# Mutating a minibinder against a Flavobacterium 2'-5' RNA ligase

The starting design is a 64-residue minibinder that sits with three helices against its target, a 2'-5' RNA ligase from Flavobacterium. All structures and outcomes here come from computational prediction and assessment of the interface, not from measurement.

Target sequence: MEQYSFAICPPPYIIGQVKDMKQQLRNALGKRFGSVNSDAHVTFNVFRCDARELESRIKAVQLFCGQVGSKEIRFDGYGNYPNGAFFLSPDKDATIYIRYIMGVFHKMHAAFASKKSEDPHMSIARQLSSGELETAKELFSGVPDLVFDCDRISLRRFNHSRMQYDVVADFVFSGFRTEGEEQLSLEL

Starting design: NEEELQEFLKLILEDNKLFEEFLKFIAEYRRKYGPGASFEEILRAFFEKNKDYFYRVRRERRRQ

The predicted pose of the binder on its target:
């Protein structure tokens, strides 16, 4: 039994930008906080399963990738929850897209027990106190602009020695459109 | 019904041979009926093709 997660894992330049934000906040707070060492991601679910069930879940994600197409998405805001979470928020179009593909994903995984995520975000910090949250809001008062092509979902496995998830597989969105769609793309 | 379709999808995911048959069926269905055929439409068609097998397997599993 291992712990896994399916998530959108952005490209290295986005991971680097969010890592810089996490480091800026660590420097401002003078302490570590939850998620300070994690790579940026948008979580779809968390689950525990054996190797046989994992194989079935991987087949379900392969079907999912055949149902959805890629999209360039933008994170242009910050958000927080009273529980001390501070995060990057997608813009309006990205929110609609990510919630839609999360819905498709969860429907196709309905037979499997999972802790599901339905509110898309990329965490900067977790478990901040009220004062620490106010520091984060002041530090990140501008408008962020993180843009990347959302073209895949990653399988991650929790690494107990690092207390972080490792990406162990990627699954590229292919959509269910035919050669007509591909041919049109080639002509453009 | 919707509950049976979800059970059938789980059966597809657990059975490598049935999964490969379903992948081929999706490709053939979209070639024949159009690239925009929805996943749910295709799953329903594949269920109708395999419903005797589905009910046989479900009956066997419920006895165990």
């Amino acid at each position: 039994m291992e712990q896994y997660s399916f998530a959108i894992c952005p490209p290295p330049y986005i991971i680097g930008q969010v890592k810089d934000m996490k480091q800026q906040l660590r420097n401002a707070l003078g302490k570590r906080f939850g998620s300070v060492n994690s790579d940026a991601h948008v979580t779809f679910n968390v689950f525990r399963c054996d190797a046989r069930e994992l194989e079935s879940r991987i087949k379900a994600v392969q079907l999912f990738c055949g149902q959805v197409g890629s999209k360039e998405i933008r994170f242009d805001g910050y958000g927080n929850y009273p529980n001390g979470a501070f995060f990057l928020s997608p813009d309006k179009d990205a929110t609609i897209y990510i919630r839609y593909i999360m819905g498709v994903f969860h429907k196709m995984h309905a037979a499997f027990a999972s802790k599901k995520s339905e509110d898309p975000h990329m965490s900067i910090a977790r478990q901040l106190s009220s004062g620490e949250l106010e520091t984060a809001k002041e530090l990140f008062s501008g408008v962020p602009d993180l843009v990347f092509d959302c073209d895949r979902i990653s399988l991650r496995r929790f690494n107990h020695s690092r207390m972080q998830y490792d990406v162990v597989a990627d699954f590229v969105f292919s959509g269910f459109r035919t050669e007509g769609e591909e041919q049109l793309s080639l002509e453009l | 019904n919707e509950e049976e379709l979800q059970e059938f999808l789980k059966l597809i995911l657990e059975d490598n041979k049935l999964f490969e048959e379903f992948l081929k069926f999706i490709a053939e269905y979209r070639r024949k009926y159009g690239p925009g055929a929805s996943f749910e439409e295709i799953l329903r068609a594949f269920f109708e093709k395999n419903k005797d097998y589905f009910y046989r397997v479900r009956r066997e599993r419920r006895r165990q």

In the binder's first helix, Lys10 rests on target Ala111, while Leu13 lies against target Ser56, Lys59, Ala60 and Phe112 and forms backbone hydrogen bonds with Ser56 and Lys59. In the second, Phe19 covers target Lys59 and Leu63, Phe22 also meets Leu63, and Asn16 and Arg30 hydrogen-bond to target Lys59 and Gln67, respectively. The third helix sets Phe39 against target Leu63, Gln67 and Met108.

Each candidate mutates the incumbent, the best binder so far, and is compared with it.

## p.Glu14Leu/p.Phe39Asp

What happens with leucine at position 14 and aspartate at 39?

Prediction: The candidate ranks far worse and has no reliable pose. Glu14 only grazes target Ser56, whereas Phe39 covers target Leu63 and Met108. A charge beside those greasy side chains is a plausible cause, though the mutations are not separated.

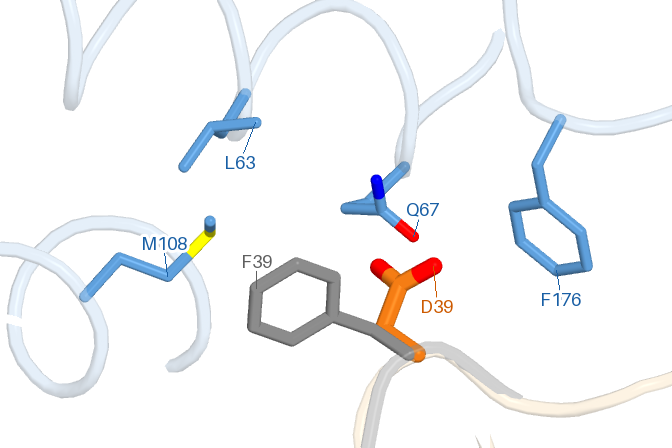
p.Phe39Asp overlaid on the incumbent's pose near target Leu63, Gln67 and Met108, with the old side chain gray, the new one orange and target residues blue. In every panel, a dashed line is a polar contact in that particular model; a bond that most other predictions lack is treated as absent in the text.

## p.Phe19Gln/p.Phe39Met

Can glutamine and methionine stand in for two phenylalanines?

Prediction: Binding is expected to be much weaker, with no dependable placement. Both original rings touch target Leu63, so exchanging them for flexible chains, one polar, may remove too much hydrophobic cover.

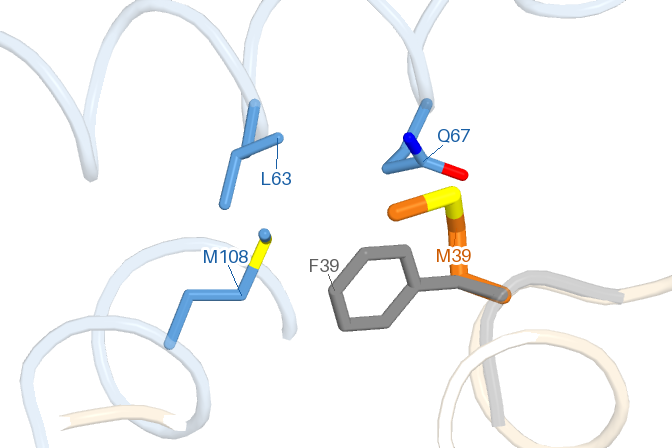
p.Phe39Met overlaid on the incumbent's pose beside target Leu63, Gln67 and Met108.

## p.Glu14Tyr/p.Phe39Ser

How does tyrosine at 14 fare alongside serine at 39?

Prediction: This pair ranks far worse, and its pose is uncertain. Serine is probably too small and polar to replace Phe39 against target Leu63 and Met108, although Tyr14 could contribute to the loss.

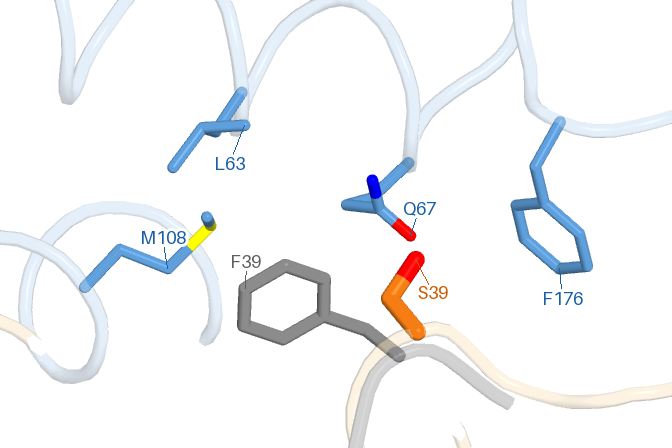
p.Phe39Ser overlaid on the incumbent's pose near target Leu63, Gln67 and Met108.

## p.Leu13Val

What does shortening Leu13 to valine do?

Prediction: Modelled binding is much stronger, and this candidate becomes the incumbent. Val13 retains leucine's packing partners and its backbone hydrogen bond to target Ser56, losing the one to Lys59. The pose shifts, bringing binder Gln6 onto target Ala110 and binder Lys10 onto target Phe112. The smaller side chain seems to let the first helix settle against this target loop.

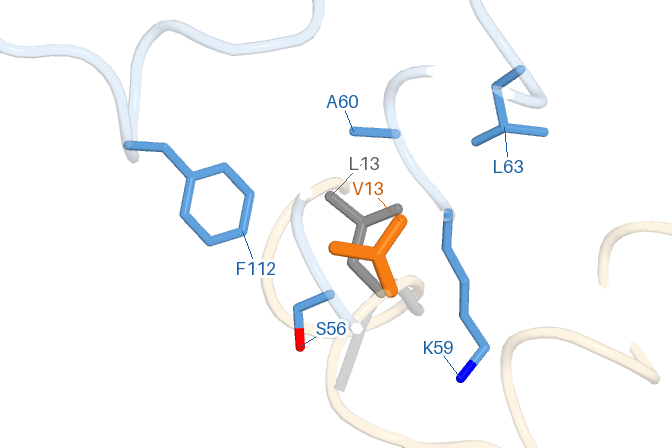
p.Leu13Val among target Ser56, Lys59, Ala60 and Phe112.

## p.Val13Phe/p.Phe39Leu

What if position 13 gains a ring while 39 gives one up?

Prediction: The result ranks worse. Phe13 additionally reaches target Leu63, but binder Phe19 loses that residue and binder Leu9 loses target Met108. Leu39 also leaves Met108 and, with binder Glu40, engages the target's tail at Ser185, Glu187 and Leu188. These tail contacts apparently do not compensate for the lost packing.

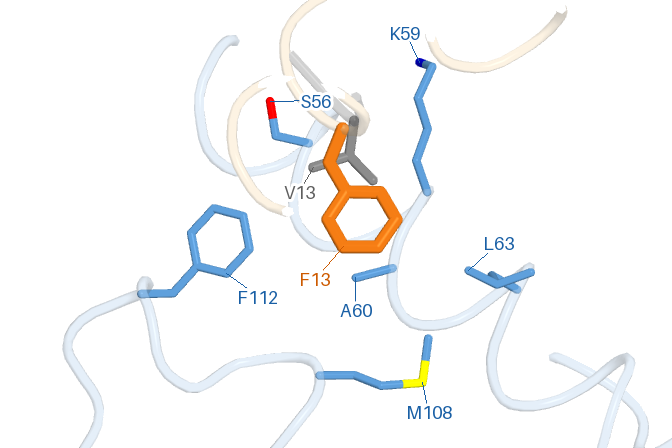
p.Val13Phe with target Ser56, Lys59, Ala60, Leu63 and Phe112.

## p.Pro35Arg

Does arginine at binder loop position 35 make a difference?

Prediction: The ranking is essentially unchanged, and the incumbent stays. Neither proline nor arginine holds a lasting target contact here, which may explain the tolerance.

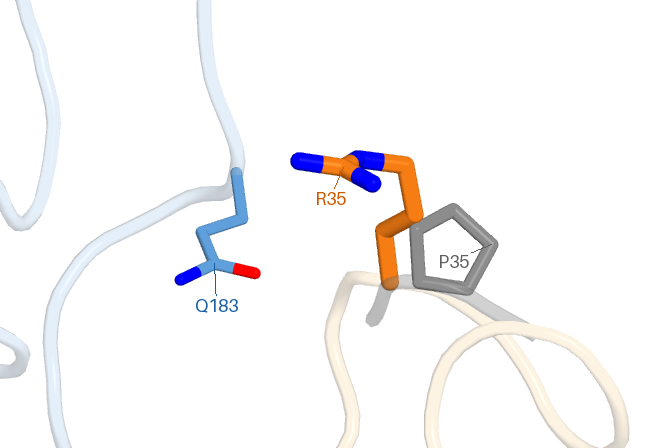
p.Pro35Arg shown with target Gln183.

## p.Val13Phe

How does phenylalanine at 13 do alone?

Prediction: It makes predicted binding much weaker. The ring adds target Leu63, the backbone hydrogen bond moves from target Ser56 to Lys59, and the pose shifts. Binder Lys10 loses target Phe112, suggesting that bulk at 13 displaces the first helix.

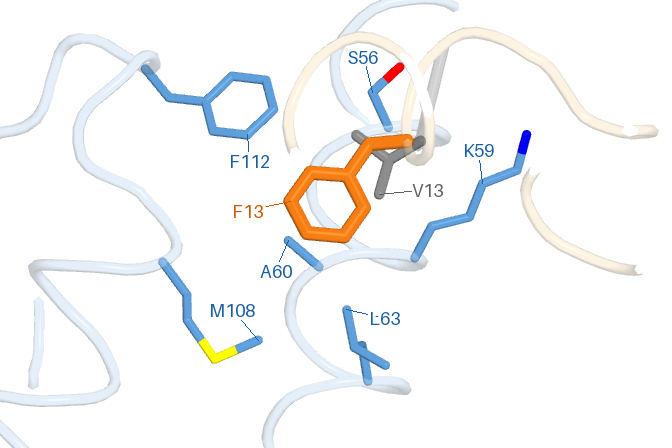
p.Val13Phe beside target Ser56, Lys59, Ala60, Leu63 and Phe112.

## p.Leu9Trp/p.Lys10Glu

What follows from enlarging Leu9 and reversing the charge of Lys10?

Prediction: The candidate ranks far worse, with no trustworthy pose. In the incumbent, Leu9 meets target Met108 and Lys10 lies along target Ala111 and Phe112. Tryptophan may crowd this spot, or glutamate may lack the reach of lysine's hydrocarbon stem.

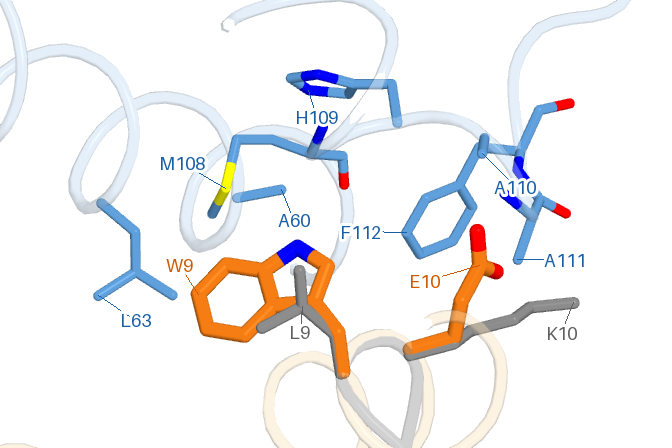
p.Leu9Trp/p.Lys10Glu overlaid on the incumbent's pose near target Met108, Ala111 and Phe112.

## p.Lys10Met/p.Arg30Trp

How do hydrophobic residues fare in place of Lys10 and Arg30?

Prediction: Computed binding is much weaker, and the binder's placement is unresolved. Arg30 has no persistent contact in this incumbent, while Lys10 touches target Ala111 and Phe112. Methionine could in principle pack similarly, so the contacts leave the loss unexplained.

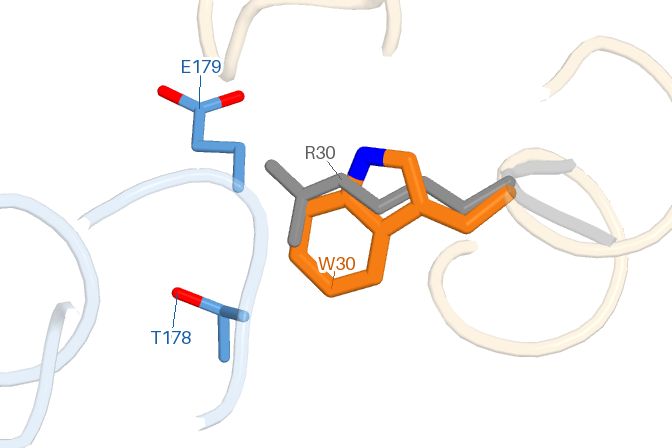
p.Arg30Trp overlaid on the incumbent's pose with target Thr178 and Glu179.

## p.Glu14Ser/p.Phe39Gln

What about polar, uncharged side chains at 14 and 39?

Prediction: They rank far worse together. Ser14 skims target Ser56 just as glutamate does. The pose shifts, and Gln39 keeps target Gln67 but loses Met108, so lost hydrophobic packing is the likelier explanation.

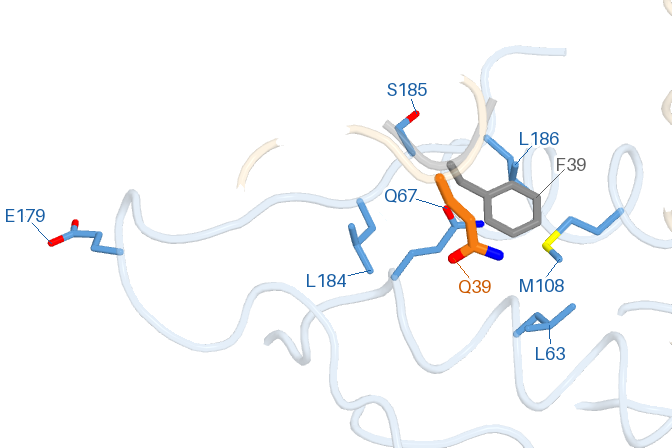
p.Phe39Gln near target Leu63, Gln67 and Met108.

## p.Gly36Arg/p.Phe39Leu

What comes of pairing arginine at loop position 36 with leucine at 39?

Prediction: The candidate ranks about level, leaving the incumbent in place. Arg36 reaches target Phe176, where glycine has no regular contact, and Leu39 preserves the packing on target Gln67 and Met108. A ring at 39 thus seems dispensable, at least alongside Arg36.

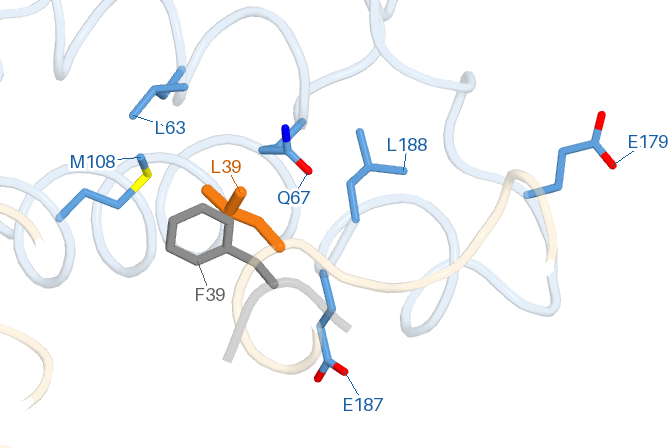
p.Phe39Leu beside target Leu63, Gln67 and Met108.

## p.Leu9Met/p.Arg30Glu

How does the binder respond to methionine at 9 and glutamate at 30?

Prediction: Its rank falls sharply, and no credible pose emerges. Methionine might fit target Met108 less snugly than Leu9, or reversing the charge at 30 might matter even without a stable contact. Neither cause is isolated.

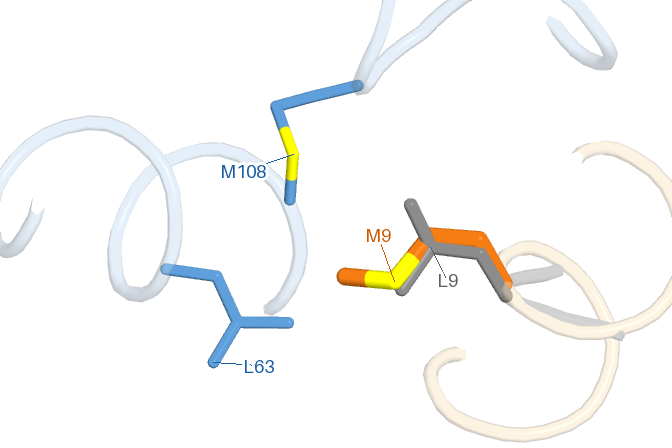
p.Leu9Met overlaid on the incumbent's pose near target Leu63 and Met108.

## p.Asn16Pro/p.Phe39Leu

What if leucine at 39 comes with proline at 16?

Prediction: Much weaker binding is predicted, without a reliable pose. Since Leu39 is tolerated alongside Arg36, suspicion falls on proline, which cannot supply Asn16's side-chain hydrogen bond to target Lys59 and may distort the start of the second helix.

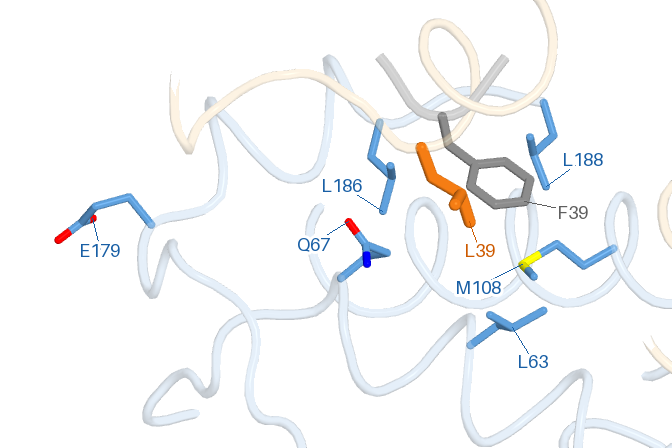
p.Phe39Leu shown with target Leu63, Gln67 and Met108.

## p.Glu14Trp/p.Asn16Phe

How do aromatic side chains do at 14 and 16?

Prediction: This candidate ranks far worse and cannot be placed with confidence. Phenylalanine cannot reproduce Asn16's hydrogen bond to target Lys59, and tryptophan adds bulk at the rim near target Ser56. Either could be responsible.

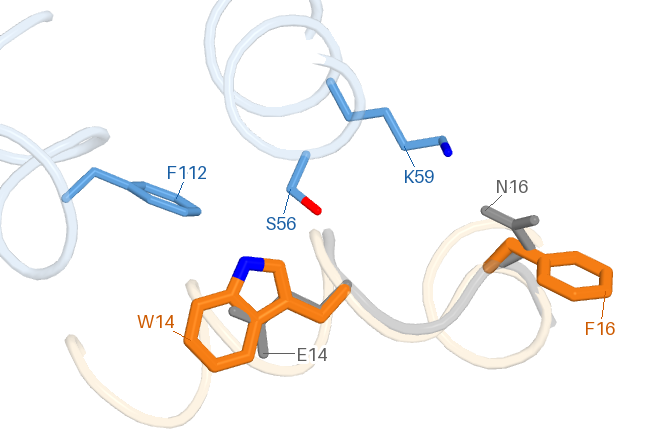
p.Glu14Trp/p.Asn16Phe overlaid on the incumbent's pose near target Ser56, Lys59 and Phe112.

## p.Phe19Tyr/p.Leu23Lys

What do tyrosine at 19 and lysine at 23 do in the second helix?

Prediction: Predicted binding is stronger, and both mutations join Val13 in the new incumbent. The pose shifts, with Tyr19 keeping the ring against target Lys59 and Leu63 while adding a hydrogen bond to target Gln62. Lys23, like leucine, only brushes Leu63. The new bond may help, but the pair shares the credit.

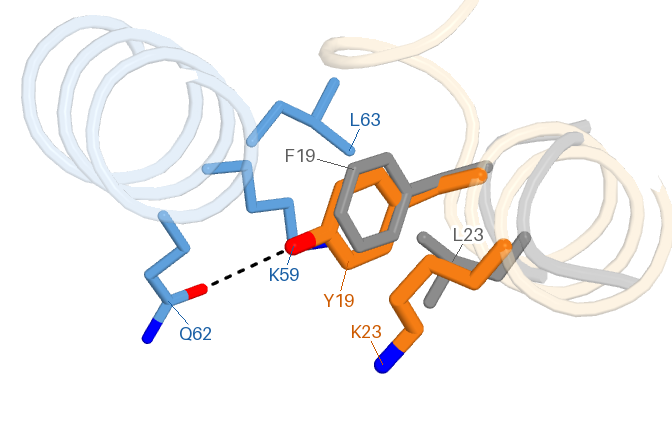
p.Phe19Tyr/p.Leu23Lys beside target Lys59, Gln62 and Leu63.

## p.Val13Leu/p.Ala27Lys

What happens when leucine returns to 13, with lysine at 27?

Prediction: The design ranks worse. Neither residue at 27 makes a sustained target contact. Leu13 moves the backbone hydrogen bond from target Ser56 to Lys59, and binder Lys10 loses target Phe112. Phe13 alone shows the same pattern, which points to excess size at 13.

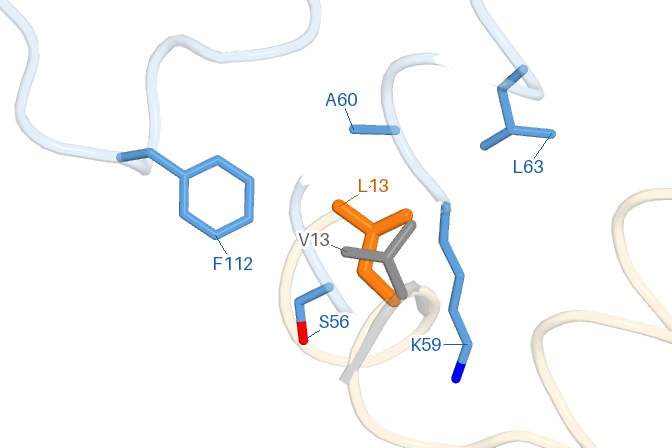
p.Val13Leu among target Ser56, Lys59, Ala60 and Phe112.

## p.Glu14Lys/p.Phe39Tyr

How does a charge reversal at 14 combine with tyrosine at 39?

Prediction: The pair ranks better and is carried into the new incumbent. Lys14 remains marginal at target Ser56, while Tyr39 keeps target Gln67 and Met108 and trades Leu188 for Phe64. Binder Lys10 gains a hydrogen bond to the backbone of target Ala111, and binder Lys23 and Glu40 settle on target Leu63 and Met108, respectively.

Meanwhile, Val13 loses its bond to target Ser56 and its contact with Phe112, and Tyr19 loses its bond to target Gln62. Better seating around 39 may outweigh these losses, though Lys14 could also contribute.

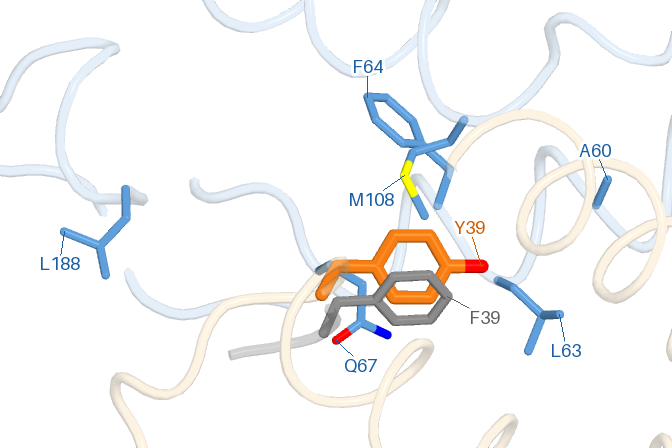
p.Phe39Tyr with target Phe64, Gln67, Met108 and Leu188.

## p.Pro35Arg/p.Ile42Val

What does arginine at 35 do together with valine at 42?

Prediction: Modelled binding is much weaker. Arg35 leans on target Phe176, which proline scarcely reaches, and position 42 stays off the interface. However, binder Lys23, Tyr39 and Leu43 lose target Leu63, Phe64 and Met108, respectively. Arg35 alone is neutral in an earlier incumbent, so Val42 may loosen the binder's own packing, although that is unproven.

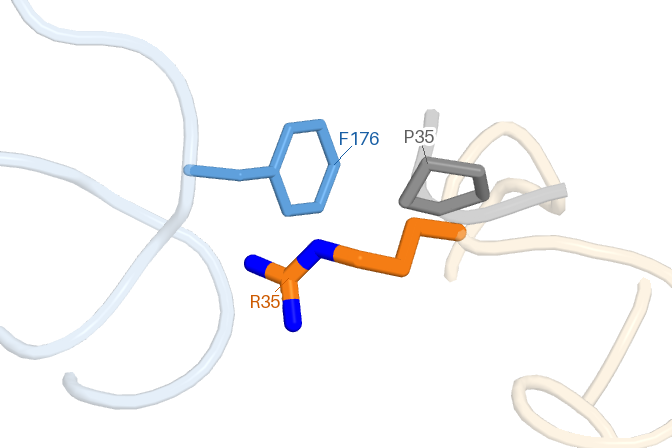
p.Pro35Arg beside target Phe176.

## The resulting design

The best design overall carries p.Leu13Val/p.Glu14Lys/p.Phe19Tyr/p.Leu23Lys/p.Phe39Tyr. It ranks far better than the start, and its interface is predicted with confidence.

Final sequence: NEEELQEFLKLIVKDNKLYEEFKKFIAEYRRKYGPGASYEEILRAFFEKNKDYFYRVRRERRRQ

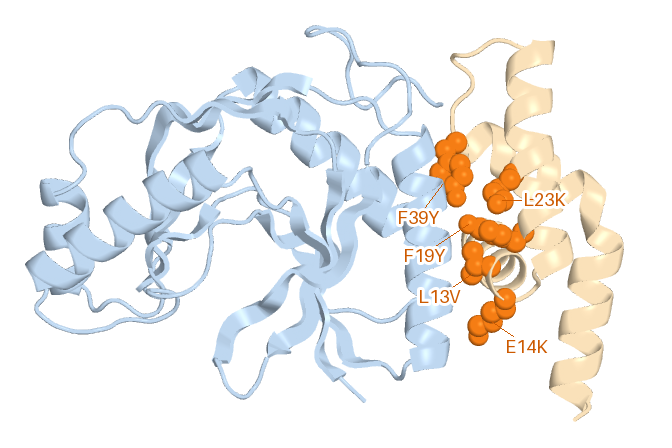
The final complex, with the target pale blue, the binder pale orange and side chains that differ from the start as orange spheres.

## What does this target want from a binder?

The predictions favor covering the target's hydrophobic patch at Leu63, Phe64 and Met108. Binder Tyr19, Phe22 and Lys23 gather on Leu63, while Leu9, Tyr39, Glu40 and Leu43 meet Met108. Position 39 suits a substantial hydrophobic or aromatic side chain: tyrosine features in the best design, and leucine can be tolerated. Position 13 suits compact valine against target Ser56, Lys59 and Ala60, with Lys10 lying along target Ala111 and Phe112.

Polar contacts ring this patch in the final model. Binder Asn16 and Arg30 hydrogen-bond to target Lys59 and Gln67, Gln6 and Lys10 bond to the backbone of target Lys107 and Ala111, and Glu40 forms a salt bridge with target Lys107.

The predictions disfavor anything larger than valine at 13. They also argue against aspartate, serine, glutamine or methionine at 39, and against replacing Leu9, Lys10, Asn16, Arg30 or Ile42, though that evidence comes entirely from paired mutations. Extra contacts with target Phe176 or the target's tail bring no evident gain, so preserving the central packing comes first.